# Side-chain changes in a minibinder against a halobacterial restriction endonuclease

The site on this restriction endonuclease from Halobacteria poses a mixed chemical problem. An arginine-rich helix lies beside a loop in which prolines and valine alternate with charged residues, so a binder has to cover nonpolar surface while accommodating charges of both signs. All structures and binding effects described here were predicted by computation and are not experimental findings.

Target sequence: MTSEEQVYVRTKRLFRADDWNLLASDPPRGTDVPRLEIKEPGGAQSLTKNKNAVINDLVYCKDGRLLLVECKDDSAKTSMDVEKLNRMIGNRDWRESLVTAMSGRSLFAREGAPSASAVRDGDALVPVLAYPGEPRSGLPRFVQITFARGESRVRVGDEVAPAVRERLRGISS

Starting binder, 83 residues in three helices: MTLSELKRRFRRLRREYKELKRQLKEARRRAKASGNSEEARAEVRRILMQVMDVATDMNDTWDQILEIVEDNGLWPLFFAEQQ

Each mutant was made from, and compared with, the best design up to that point, called the template. All mutations were in the binder.

## The middle helix and the edge of the target loop

The first mutant changed W to E at position 62 and L to I at position 66. W62 had lain against target P27, R29, G30 and V33 and hydrogen-bonded to the P28 backbone, while L66 had touched target Y8, V9 and P28. Predicted affinity fell sharply, and no reliable binding arrangement emerged. Replacing a large ring with a charge on this largely nonpolar surface was a plausible cause, although the mutations were not separated.

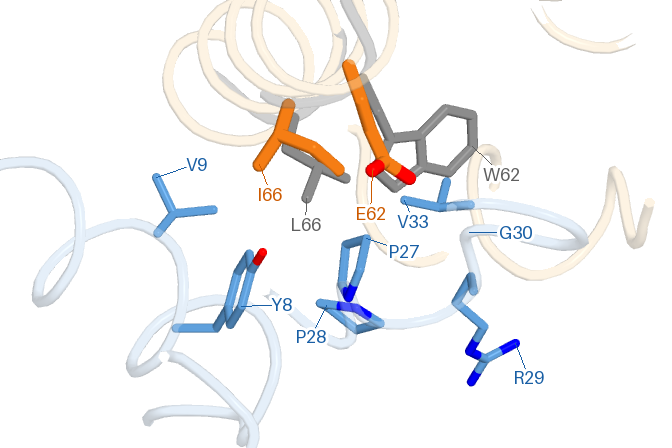
W to E at position 62 and L to I at position 66, overlaid on the template's pose near target Y8, V9, P27 and V33, with old side chains gray, new ones orange and target residues blue. Dashes in these pictures mark polar contacts in a single prediction; the description keeps to bonds found in a majority of the models.

Next came N to I at position 59 and E to D at position 67. N59 had hydrogen-bonded to target S25, and E67 had formed a salt bridge with target R16. Predicted binding was greatly improved, and this mutant became the template. In a shifted pose, I59 lightly touched target L22, S25, V33 and P34, while D67 paired with target K12, R13 and R16 and made a backbone hydrogen bond with R13. Either a better nonpolar match or a better-placed carboxylate could have accounted for the gain.

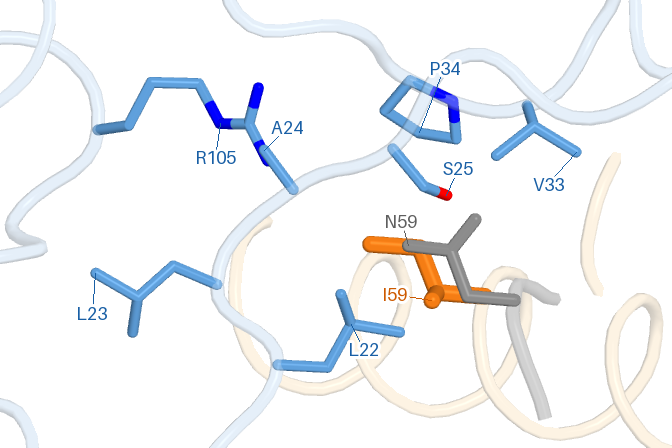
N to I at position 59, with target L22, S25, V33 and P34.

In the third helix, F to Y at position 78 was combined with Q to P at position 82. F78 had rested against target R29, whereas Q82 had no consistent partner in this template. Computed binding went down. Neither new residue held a lasting contact, so the loss of packing against R29 may have mattered, as may proline's tendency to disrupt helices.

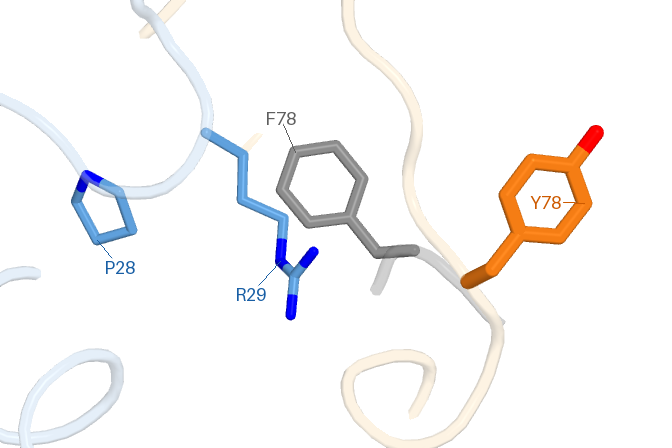
F to Y at position 78, with target P28 and R29.

## The leucine patch and the loop's nonpolar face

F to Y at position 78 was then paired with T to F at position 56, where threonine had only grazed target R110. Predicted affinity rose, and both mutations entered the template. F56 lay against target L23, L107 and R110, and Y78 made light contact with target E5, P28 and T31. The pose also shifted, and binder W62 gained contact with target T31. Burial of the leucines by the new ring seemed the likelier source of the gain, though it was not tested alone.

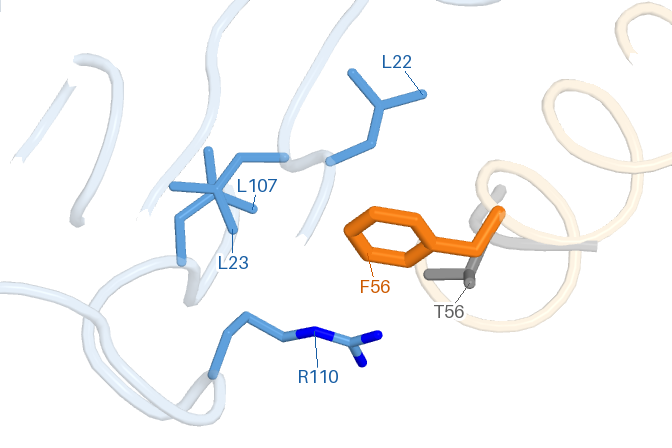
T to F at position 56, with target L22, L23, L107 and R110.

Another mutant carried R to P at position 14 and I to L at position 59. R14 had formed a salt bridge with target D32, and I59 now sat against target L22 and V33. Predicted binding was reduced. L59 kept both partners, while P14 still touched D32 but could not pair with its charge. The lost bridge and a proline within the first helix were both possible causes.

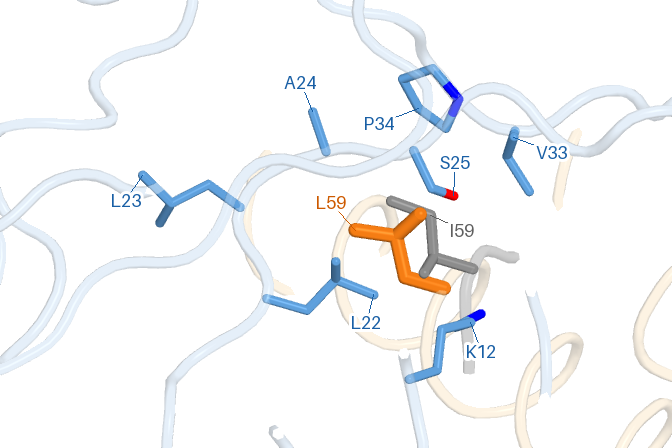
I to L at position 59, with target L22, A24, V33 and P34.

A to F at position 55 enlarged a residue that had fitted against target P34. This mutation was expected to reduce affinity. The binder shifted, F55 only brushed target P27, and binder W62 lost target T31, suggesting that there was too little room for a ring beside P34.

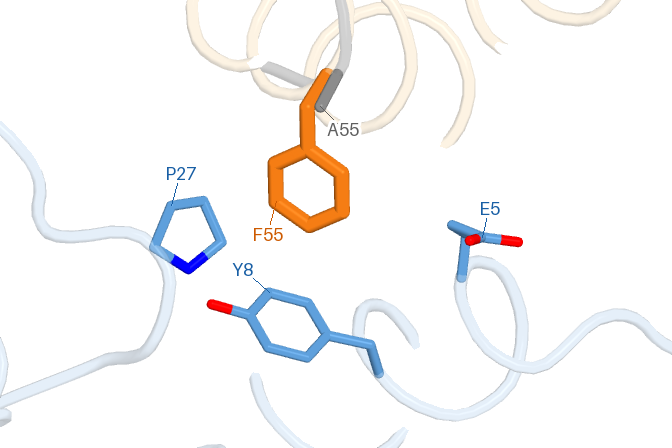
A to F at position 55, with the template overlaid on the new pose near target E5, Y8 and P27.

F to I at position 10 and F to E at position 56 replaced the rings that had touched, respectively, target V33 and target L23, L107 and R110. Computed binding went down. The binder adopted a different pose, in which I10 had no regular partner and E56 formed a salt bridge with target R29. That ion pair apparently did not make up for the lost nonpolar contacts.

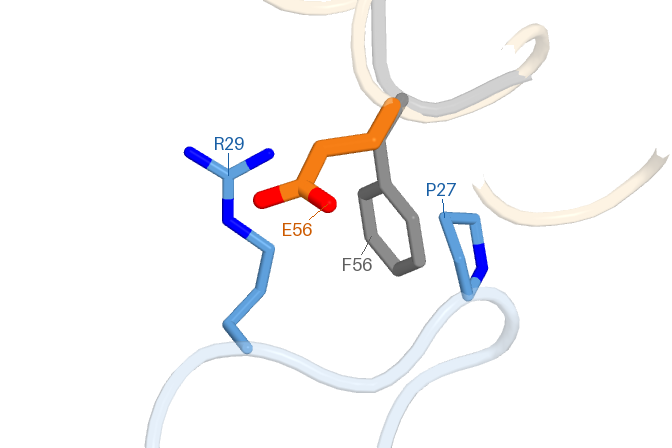
F to E at position 56, with the template overlaid on the new pose near target P27 and R29.

In the first helix, F to M at position 10 accompanied Y to W at position 17. The original rings had contacted target V33 and P34, respectively. Predicted affinity fell. W17 retained P34, but M10 scarcely reached V33, so looser packing at position 10 may have contributed.

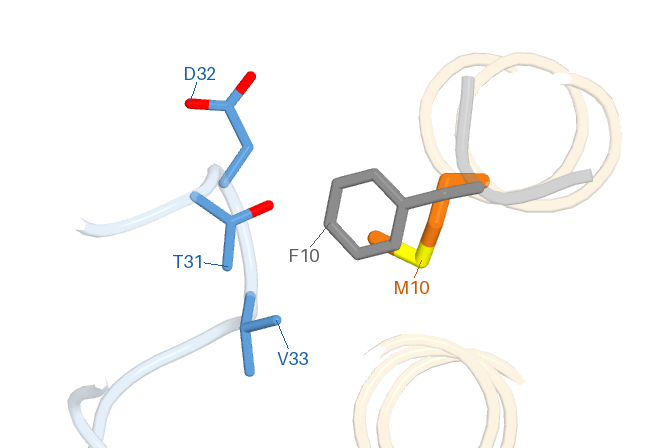
F to M at position 10, with target T31, D32 and V33.

## The basic helix and the rim of the site

W to F at position 62 was combined with D to Q at position 67. W62 had covered target P27, T31 and V33, while D67 had salt bridges with target R13 and R16 and a backbone hydrogen bond with R13. Predicted binding was greatly reduced. F62 kept the same partners, whereas Q67 made only a hydrogen bond to R16. Loss of the negative charge was the more evident explanation, but the smaller ring could also have played a part.

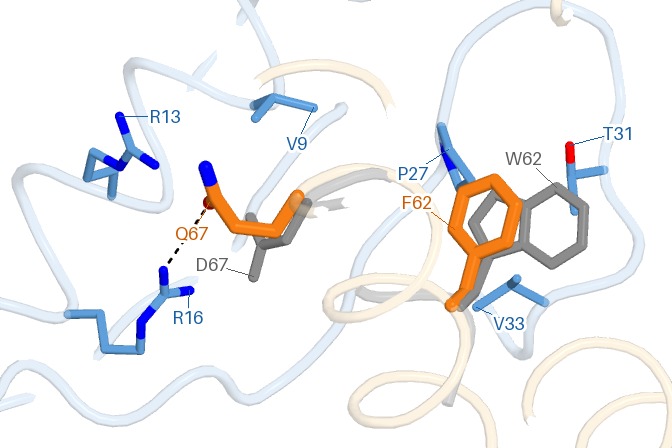
W to F at position 62 and D to Q at position 67, with target R13, R16, P27, T31 and V33.

The following mutant had L to Y at position 48 and D to N at position 71. L48 had lightly touched target G104 and S106, and D71 had paired with target R13. Computed binding went down steeply. Y48 hydrogen-bonded to the G104 backbone, and N71 held R13 by a neutral hydrogen bond. Binder F56, I59 and W62 lost target L107, L22 and V33, respectively, though binder F10 gained target T31 and binder F79 gained target S3. The missing salt bridge and the loosened central packing may both have been costly.

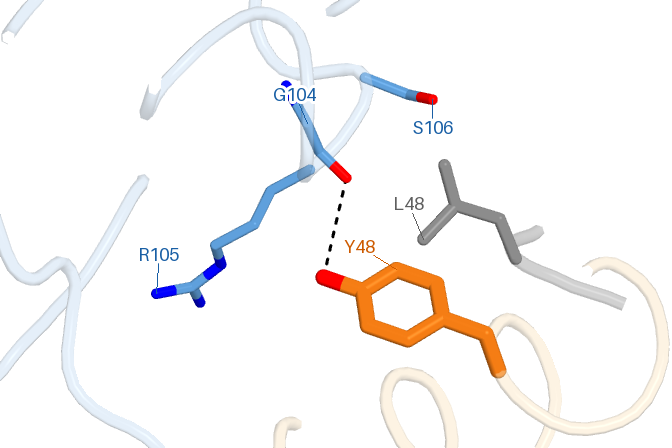
L to Y at position 48, with target G104, R105 and S106.

Y to R at position 17 altered a contact with target P34, and the accompanying R to K at position 45 altered a residue with no consistent partner. Predicted binding was essentially unchanged, and the template was retained. K45 stayed unengaged, and R17 still lay against P34, probably through the nonpolar part of its side chain. Contacts elsewhere were both gained and lost.

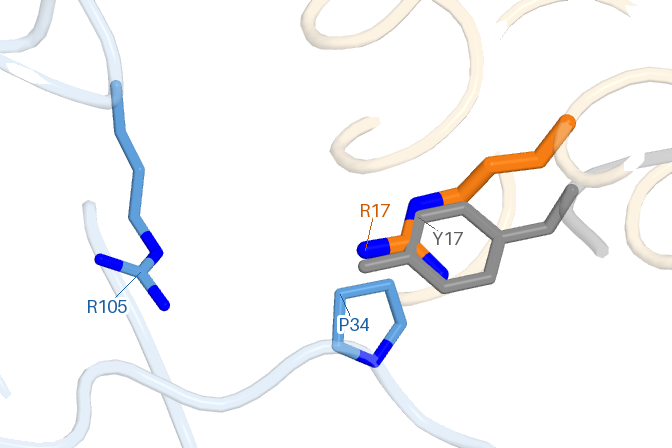
Y to R at position 17, with target P34 and R105.

E to R at position 70 was made together with F to D at position 79. E70 had touched target V9 and paired with target R10, while F79 had lain against target E5 and R29. Predicted affinity fell sharply, and the complex could not be modelled with confidence. Repulsion was a reasonable inference, since R70 would have faced R10 and D79 would have faced E5.

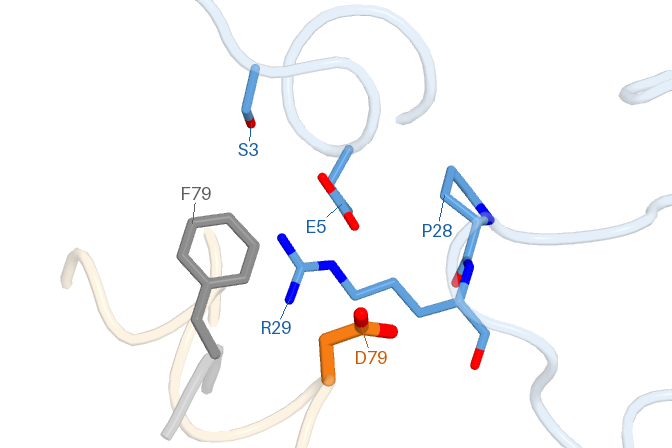
F to D at position 79, overlaid on the template's pose near target S3, E5, P28 and R29.

A further mutant changed Y to L at position 17, beside target P34, and D to P at position 67, opposite target R13 and R16. The pair was expected to reduce affinity. The binder took a different pose, with L17 making no lasting contact and P67 only grazing R13. Besides removing the salt bridges, proline may have distorted the middle helix.

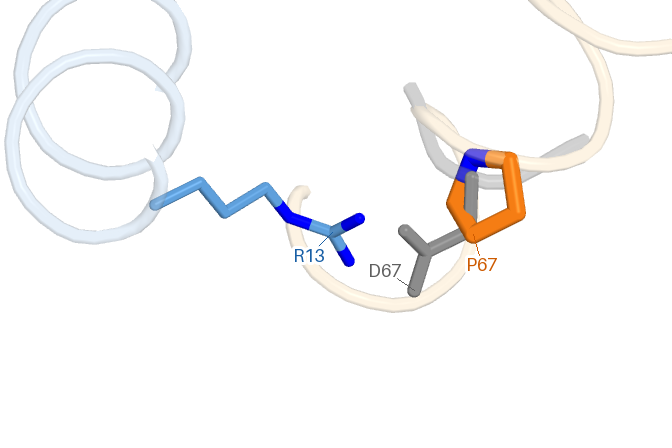
D to P at position 67, with the template overlaid on the new pose near target R13.

## The two ends of the interface and its center

Both tryptophans were replaced in one mutant, by W to Y at position 62 and W to S at position 75. The former had covered target P27, T31 and V33, and the latter target E5, Q6 and V9. Computed binding went down markedly, leaving no dependable pose. Too much buried surface was probably lost, although the share of each mutation remained unknown.

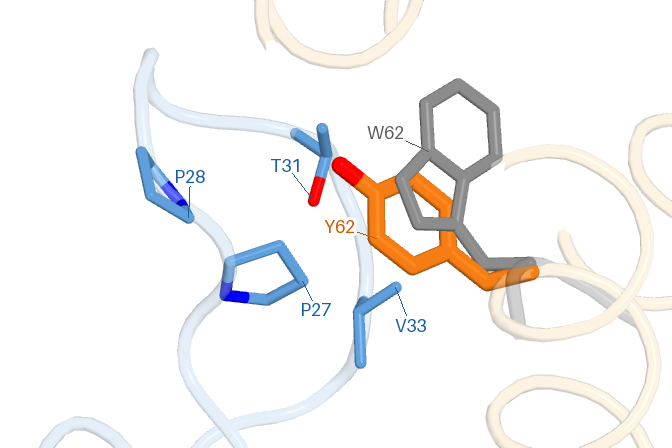
W to Y at position 62, overlaid on the template's pose near target P27, P28, T31 and V33.

A to G at position 55 and D to A at position 67 shortened residues that had met target P34 and target R13 and R16, respectively. Predicted binding was reduced. G55 and A67 kept only slight contact with P34 and R13, and binder F56 lost target L107. The result again fitted a need for an acid at position 67, though glycine could also have loosened the helix.

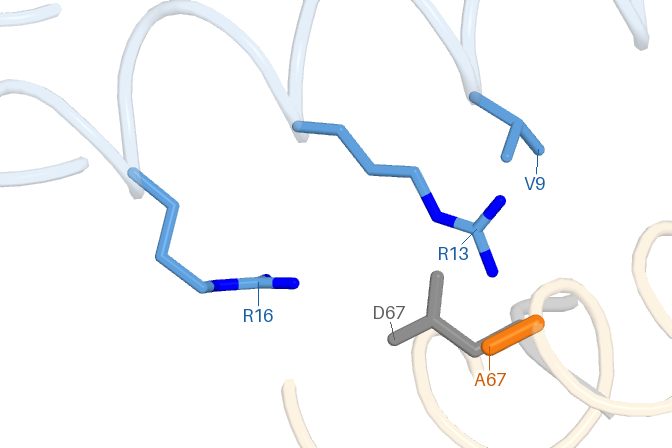
D to A at position 67, with target V9, R13 and R16.

F to R at position 79 was tested alone, at the site where phenylalanine had lain against target E5 and R29. Predicted affinity rose, and the mutant became the template. R79 formed a salt bridge with E5 and remained against R29. The new ion pair apparently outweighed the nearby like charge, consistent with the poor predicted result for the mutant containing D79.

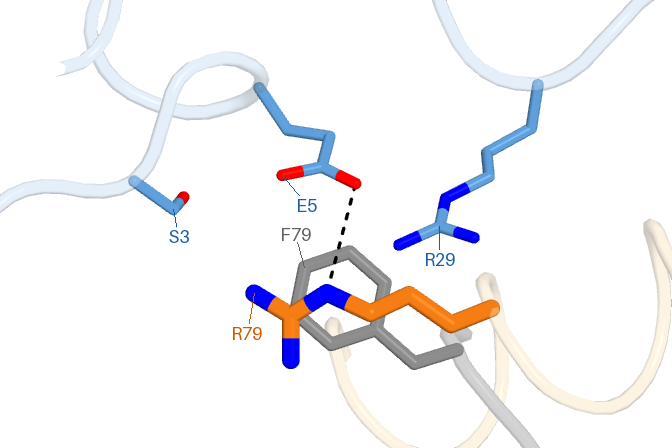
F to R at position 79, with target S3, E5 and R29.

L to Q at position 48 was paired with I to L at position 59. In this template, L48 had rested against target S106, and I59 against target L22 and V33. Computed binding went down. Q48 only skimmed S106, while L59 kept its partners and added target A24 and P34. Binder M52 exchanged target R105 for S106, and binder F10 lost target D32. These contacts did not clearly explain the decline, although both mutants containing L59 had fared worse than their templates.

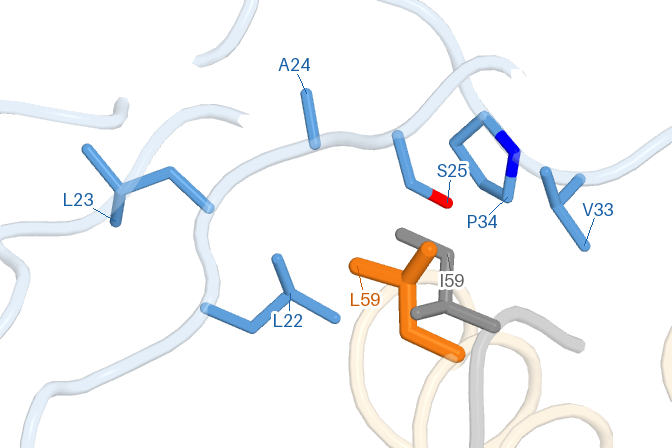
I to L at position 59, with target L22, A24, V33 and P34.

## What the predictions favor at this site

The best design overall carried five mutations: T to F at position 56, N to I at position 59, E to D at position 67, F to Y at position 78 and F to R at position 79. Its predicted binding was much improved over the start, and its interface was modelled with confidence. In it, Y78 hydrogen-bonded to the backbone of target P28.

Final binder: MTLSELKRRFRRLRREYKELKRQLKEARRRAKASGNSEEARAEVRRILMQVMDVAFDMIDTWDQILDIVEDNGLWPLYRAEQQ

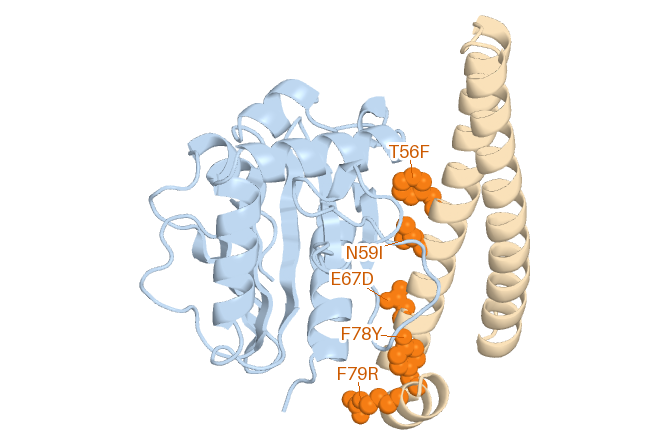
The final complex, with the target pale blue, the binder pale orange and the side chains that differ from the start shown as orange spheres.

The predictions favored a nonpolar center, with binder W62 on target P27, T31 and V33, binder I59 between target L22 and V33, and binder F56 over target L23 and L107. Binder F10 and W75 added rings against target V33 and V9, respectively. Position 55 suited a small alanine beside target P34, while position 17 tolerated arginine as well as tyrosine.

Around this center, the predictions favored complementary charges. Binder D63, D67, E70 and D71 faced target R10, K12, R13 and R16, while binder R14 and R79 paired with target D32 and E5. They disfavored neutralizing or reversing these charges, shrinking the tryptophans, crowding position 55 and placing proline in the helices. Only the changes to F at position 55 and to R at position 79 were tested alone, so the other preferences rested on paired mutations and modelled contacts.